# Shaping a minibinder for a Rap1a immunity domain

How can one small protein cover both oily and charged surface? The site on this target, a Rap1a immunity protein domain-containing protein from Alphaproteobacteria, presented methionine, leucine and phenylalanine side chains beside several glutamates and an arginine. Burying hydrocarbon is generally favorable, whereas taking water away from a charge is costly unless a polar partner replaces it.

Target sequence: MIWPLMIAAIAVAAPAAKPLQGNGYPTEVSADYVLGCMAANGQTQDMLRRCACSIDTIAAVVPFETYEQAETILRMRQATGQAASLFRETPALKDVVDRLRAAQVEADFRCF

Starting 70-residue minibinder: MNIIEEVKKQIKINEDNEEFLETSFDILSEMLDEAIKNPNESEKGKEFLKELIKVFGEAIVELKEKKAKQ

Predicted structure:
Amino acid sequence: MIWPLMIAAIAVAAPAAKPLQGNGYPTEVSADYVLGCMAANGQTQDMLRRCACSIDTIAAVVPFETYEQAETILRMRQATGQAASLFRETPALKDVVDRLRAAQVEADFRCF
Amino acid sequence: MNIIEEVKKQIKINEDNEEFLETSFDILSEMLDEAIKNPNESEKGKEFLKELIKVFGEAIVELKEKKAKQ
């Protein structure tokens, strides 16, 4: 009976389903978020866990594509004049940023 | 509504504002240059930047042609 061998082969393959822990964002992006979060909140082990909880919570509801779009829009808002106004006030662009901000509010509630 | 289409509408309102168009184009171009060098940047993220740059670039070309006729 080949059944036991197939189960063993499947078990060996199961660790590759999702390599380890991860929120689906690139590691460097999540690490950068945590660095900024700890700079604002404190450099303790407890704060490291809370800031990691924060980006993991955000990533659970905000696809990385949306996160990237929000970062682009937020950088344009730091410009001056009409460029900043366009990227702040255009409804579809505001909606992208608002989705990220809503996720940040949820993460603050859950992790802090 | 499509994000790029809303940006095009807003550009039309300010299509004669050269500083606005060129500042936006230059900042977005710098972001794309950085994104191309970044292994963590997604293809969709780069595509979003390229679409924005195209919209502003086309508006700049149109403004320059309009001024050349004046």

All structures and binding changes here were predicted by computation, not observed in experiments. Each trial mutated the parent, meaning the best design up to that point, and mutated positions always belong to the binder.

Trial 1. The mutation was F to L at position 20, in helix 2, where the ring had rested against target Q82, A83 and L86. Relative to the parent, it was predicted to favor complex formation, and it was kept. L20 retained Q82 and L86, while binder T23 took over A83. Binder N14 left Q82, and binder N17 hydrogen-bonded to it. The smaller side chain may have let its neighbors settle closer.

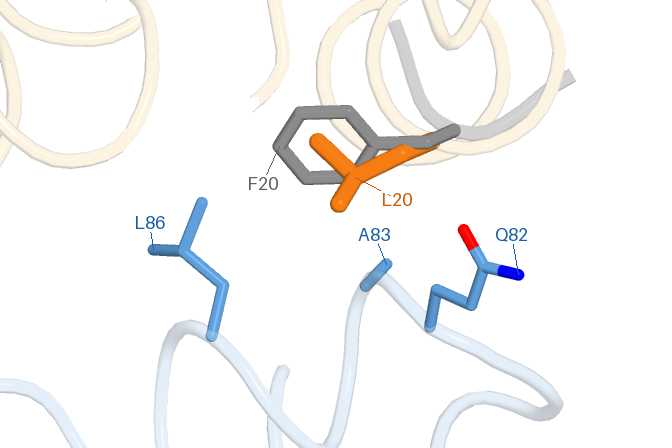
F to L at position 20, with the old side chain gray, the new one orange, and target Q82, A83 and L86 blue. These views use one predicted model apiece and draw its polar contacts as dashes; the description keeps to bonds found in a majority of the models.

Trial 2. I to V at position 11 came with M to L at position 31. I11 had no lasting target contact, while M31 touched target T72, R75 and M76. The variant was predicted to be strongly affinity-enhancing and became the parent. V11 stayed out of contact, and L31 touched only R75. Leucine may lose less flexibility on binding than methionine, but neither mutation can be credited alone.

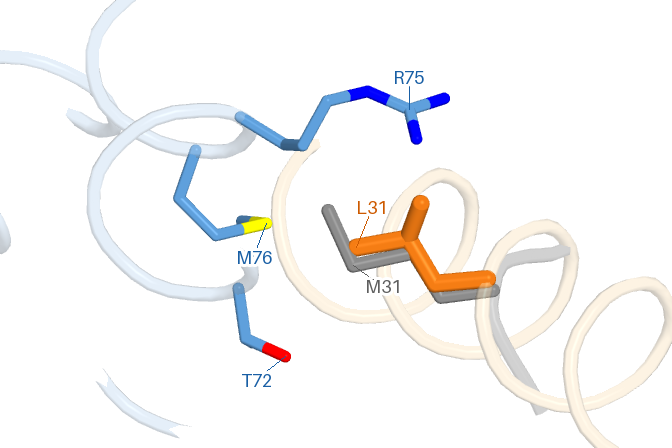
M to L at position 31, beside target T72, R75 and M76.

Trial 3. F to I at position 56 replaced a helix 3 ring lying against target L86 and F87. I'd call it a heavy loser for predicted binding, and it was dropped. I56 made no stable contact, and binder E6 lost its hydrogen bond to target A92, although binder L31 and N40 gained packing. Isoleucine was probably too short to reach this hydrophobic patch.

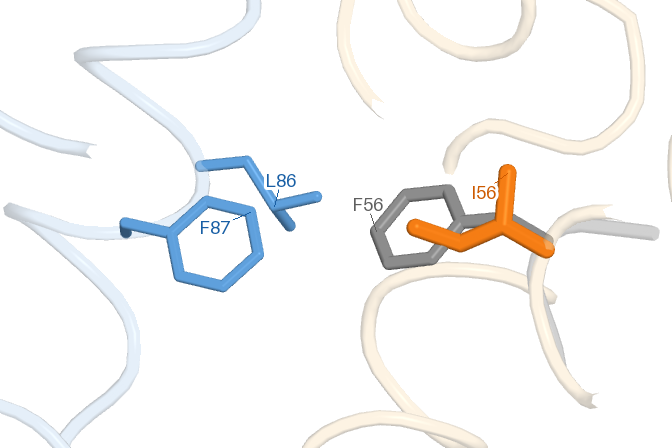
F to I at position 56, beside target L86 and F87.

Trial 4. T to F at position 23 was paired with F to I at position 56. T23 had touched target A83, and F56 target L86 and F87. The pair was predicted to disfavor complex formation greatly, so the parent stayed. No reliable binding arrangement emerged. The position 56 mutation had already been costly alone, leaving the role of F23 unclear.

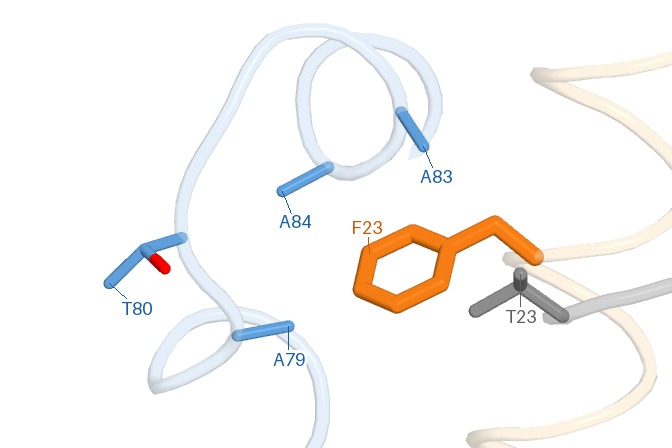
T to F at position 23, near target A79, T80, A83 and A84.

Trial 5. L to F at position 20 accompanied G to K at position 45. L20 had contacted target Q82 and L86, while G45, in helix 3, only grazed target E68. The variant was computed to be sharply affinity-lowering and was discarded. F20 regained target A83, and K45 lay against E68 and formed a salt bridge with target E71. However, binder E6, Q10 and N40 each lost an interaction. Undoing trial 1 probably contributed, and the lysine's own effect remained unknown.

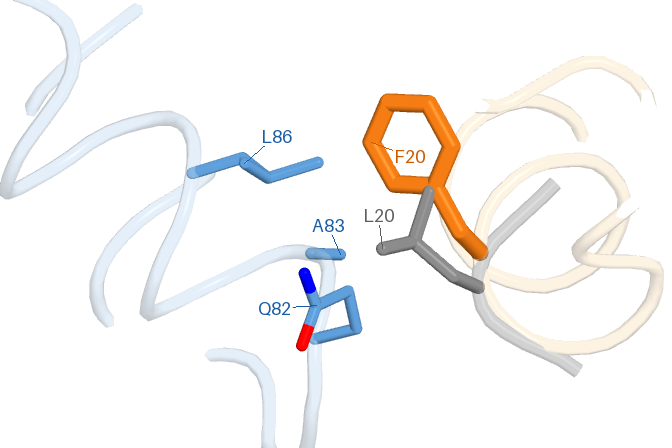
L to F at position 20, beside target Q82, A83 and L86.

Trial 6. L to A at position 31 shortened the side chain resting on target R75. On the prediction, I'd call it a big loser for binding, and leucine stayed. A31 still touched R75, so the contacts alone did not explain the drop. A methyl group plausibly buried much less of the arginine's hydrocarbon stem.

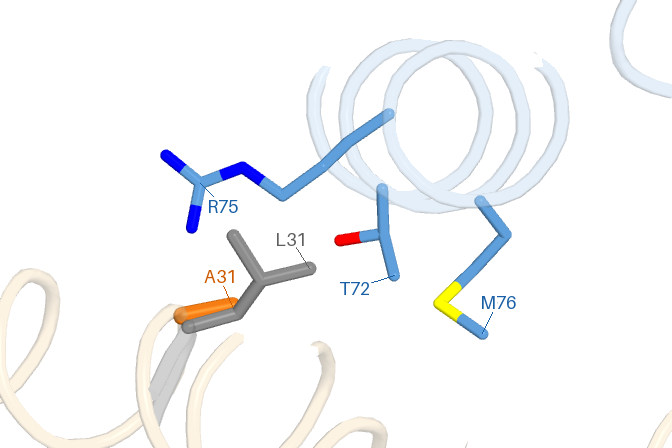
L to A at position 31, near target T72, R75 and M76.

Trial 7. Q to S at position 10 altered a helix 1 residue touching target L86 and T90. Relative to the parent, predicted complex formation was essentially unaffected, and the mutation was not adopted. S10 kept L86 and hydrogen-bonded to T90, perhaps trading packing for a polar interaction of similar value.

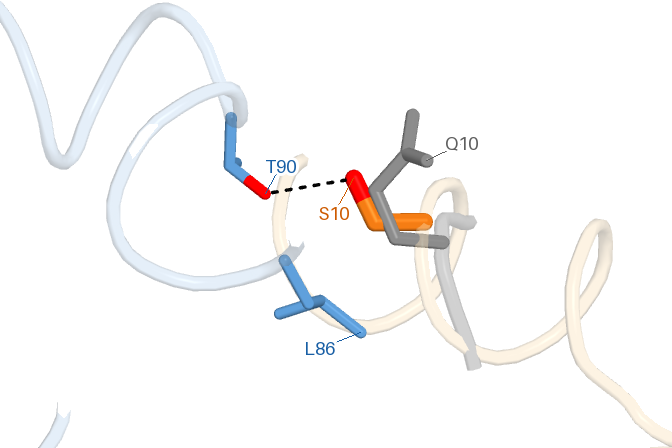
Q to S at position 10, beside target L86 and T90.

Trial 8. L to Y at position 20 came with I to K at position 27. L20 had met target Q82 and L86, and I27 target M76 and A79. The variant was modelled as strongly affinity-lowering and was rejected. It could not be placed on the target with confidence. A bulky ring at 20 or a charge against hydrophobic surface at 27 could have been responsible.

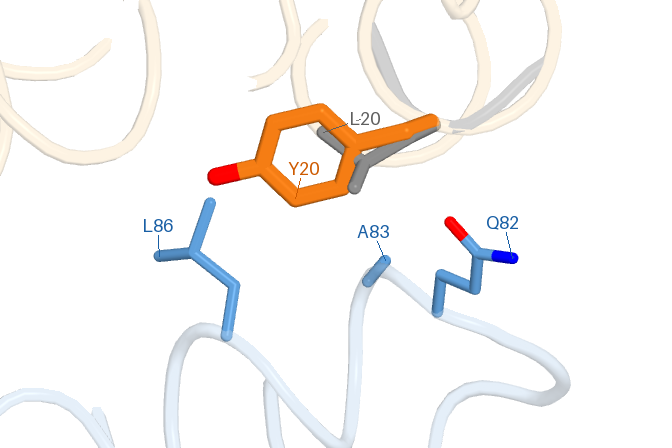
L to Y at position 20, with the variant laid onto the parent's pose near target Q82, A83 and L86.

Trial 9. E to Q at position 34 joined N to Y at position 40. E34 had formed a salt bridge with target R75, while loop residue N40 touched target P26 and V29 and hydrogen-bonded to E28. I'd call the pair a major loser for predicted binding, and the parent stood. Q34 lost contact, Y40 merely leaned on E28, and binder E6 lost its hydrogen bond. The missing polar interactions likely mattered, though their shares could not be separated.

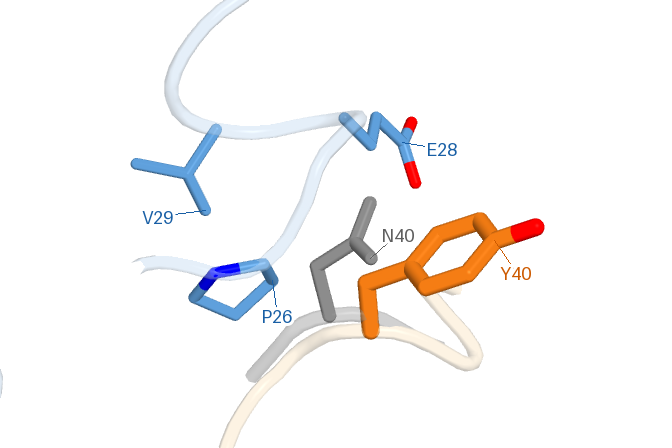
N to Y at position 40, beside target P26, E28 and V29.

Trial 10. L to W at position 31 enlarged the residue lying against target R75. It was predicted to disfavor complex formation strongly and was set aside. W31 kept R75 and hydrogen-bonded to target T72, but binder E6 lost its bond to target A92. The large ring may have disturbed how the binder sat.

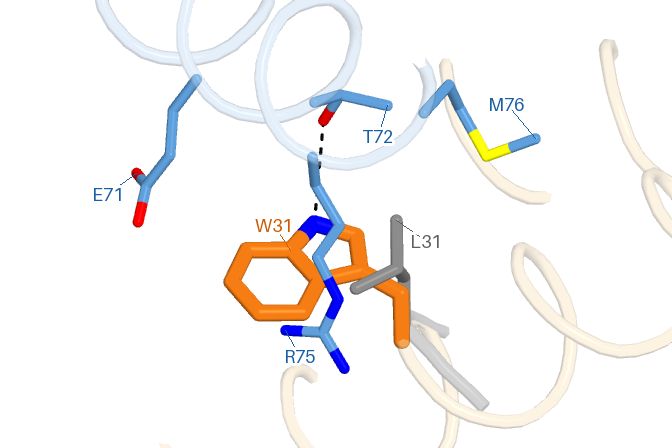
L to W at position 31, near target E71, T72, R75 and M76.

Trial 11. L to H at position 28 was combined with E to Y at position 34. L28 had touched target M76, and E34 had paired with target R75. The variant was computed to be severely affinity-lowering and was not kept. H28 lost contact, while Y34 lay across target E71, T72 and R75. The binder shifted, gaining contacts with target F87 and L93 and losing some with Q82 and L86. The new packing apparently could not replace the hydrophobic contact and salt bridge.

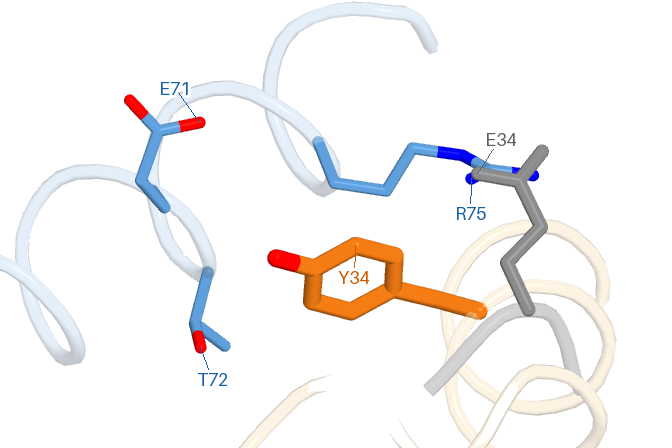
E to Y at position 34, with the parent laid onto the new pose near target E71, T72 and R75.

Trial 12. Q to H at position 10 revisited the contact with target L86 and T90. I'd call it neutral for predicted binding, and glutamine remained. H10 touched the same residues, suggesting, as serine had, that this position tolerated different polar side chains.

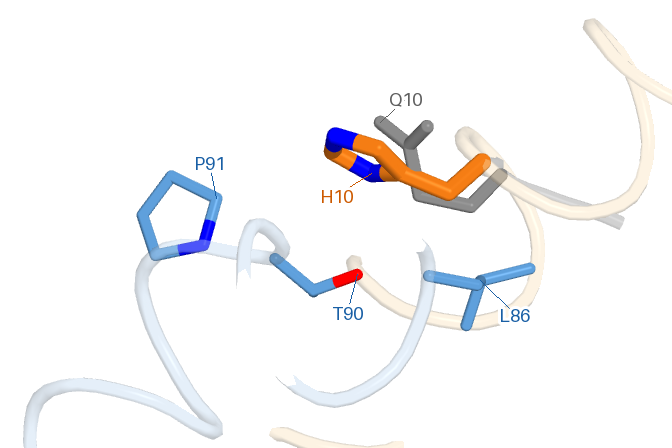
Q to H at position 10, near target L86, T90 and P91.

Trial 13. E to S at position 6 came with E to K at position 41. E6 had touched target A92 and hydrogen-bonded to its backbone, while loop residue E41 sat near target E68. Relative to the parent, the pair was predicted to favor complex formation, and both mutations were carried forward. S6 preserved the A92 interactions, and K41 rested on E68 and formed a salt bridge with target E71. Turning repulsion into attraction was a plausible cause, although neither mutation was tested alone.

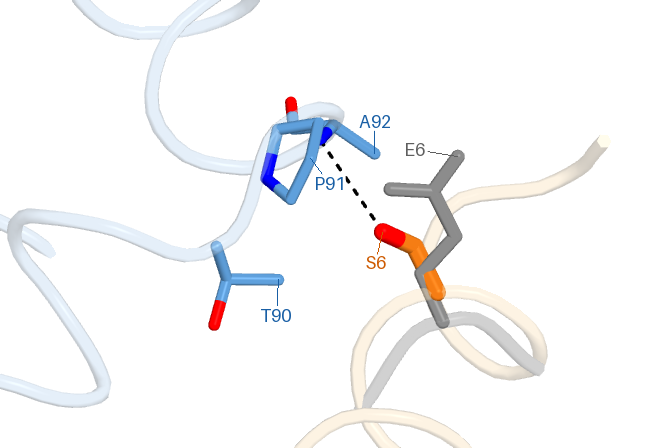
E to S at position 6, near target T90, P91 and A92.

Trial 14. S to V at position 6 accompanied N to R at position 40. S6 had hydrogen-bonded to target A92, while N40 touched target P26 and bonded to E28. The variant was predicted to be affinity-lowering and was dropped. V6 still touched A92, and R40 met target E28 and V29 and formed a salt bridge with D32. Binder K44 and F56 lost some packing. The new interactions may not have repaid the hydrogen bonds lost at both mutated positions.

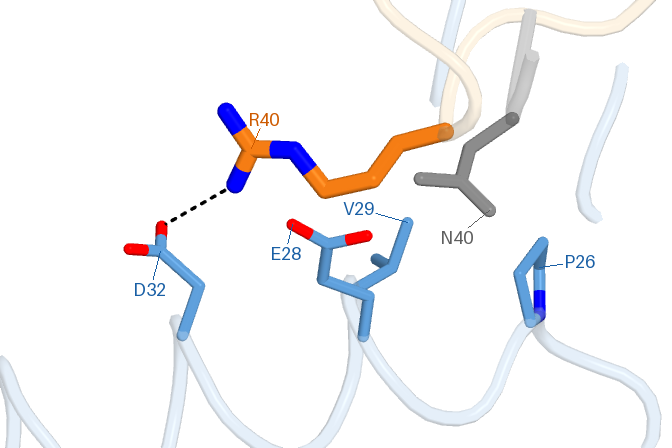
N to R at position 40, beside target P26, E28, V29 and D32.

Trial 15. N to H at position 17 changed a loop residue hydrogen-bonded to target Q82. I'd call it neutral for modelled binding, and the parent was retained. H17 made no lasting contact, and binder L20 and T23 lost target L86 and A83, respectively. The contacts did not explain why these losses cost so little.

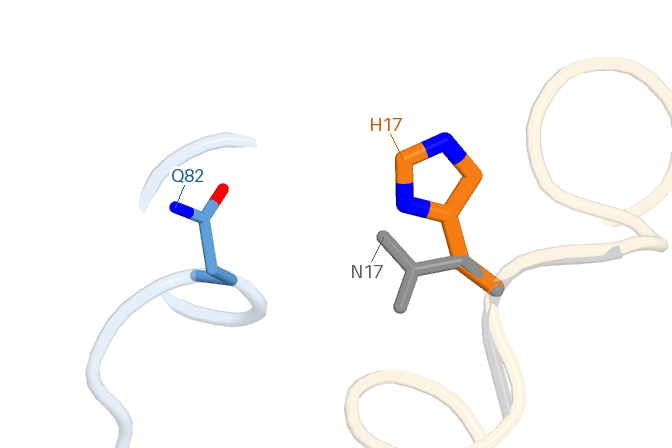
N to H at position 17, near target Q82.

Trial 16. L to W at position 28 was paired with S to R at position 42. L28 had contacted target M76, and loop residue S42 had hydrogen-bonded to target E68 through backbone and side chain. The pair was predicted to disfavor complex formation greatly and was discarded. The variant's placement was too uncertain to assign contacts, though either larger side chain could have crowded the interface.

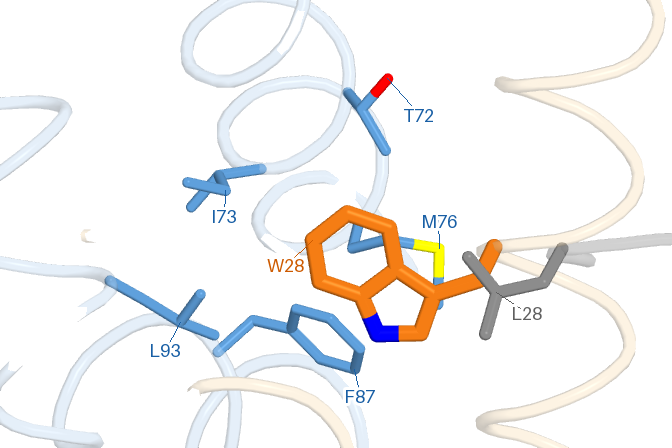
L to W at position 28, with the variant laid onto the parent's pose near target T72, I73, M76, F87 and L93.

Trial 17. I to R at position 27 came with F to Y at position 48. I27 had touched target M76 and A79, and F48, in helix 3, target Q69 and T72. The variant was computed to be affinity-lowering and was not adopted. R27 kept M76 but approached target R75, while Y48 hydrogen-bonded to Q69 and lost T72. Charge repulsion and reduced packing may both have contributed.

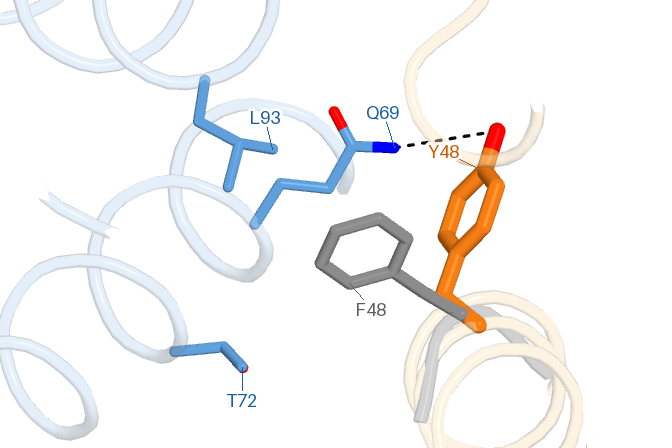
F to Y at position 48, near target Q69, T72 and L93.

The best design came from trial 13, with a confidently modelled interface and far better predicted binding than the start. It carried E to S at position 6, I to V at position 11, F to L at position 20, M to L at position 31 and E to K at position 41.

Final sequence: MNIIESVKKQVKINEDNEELLETSFDILSELLDEAIKNPNKSEKGKEFLKELIKVFGEAIVELKEKKAKQ

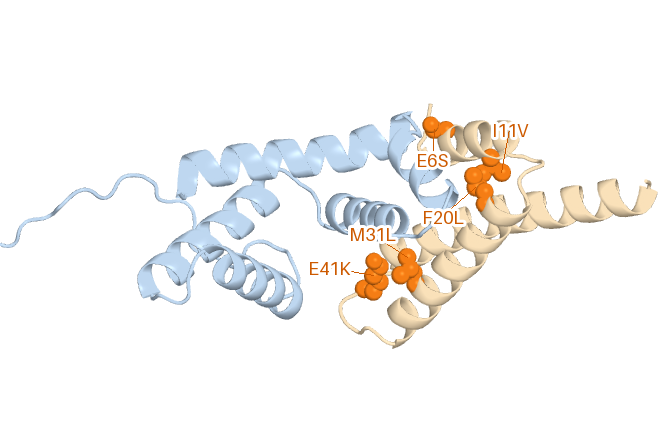
The final complex, with the target pale blue, the binder pale orange and side chains that differ from the start as orange spheres.

The predictions favored a closely fitted hydrophobic face. That meant leucine at binder positions 20 and 31, against target L86 and R75, and phenylalanine at 56, reaching target L86 and F87. Paired mutations also supported keeping binder I27 and L28 over target M76, and binder F48 against target Q69 and T72.

Around that face, again judging from paired mutations, the predictions favored matched polar groups: a hydrogen-bonding side chain at 6 for target A92, glutamate at 34 for target R75, asparagine at 40 for target E28, and lysine at 41 and serine at 42 for target E71 and E68. Positions 10 and 17 were more forgiving. The changes to avoid were very small or very large residues at 31, rings at 20 or 28, positive charge at 27 and a shorter side chain at 56.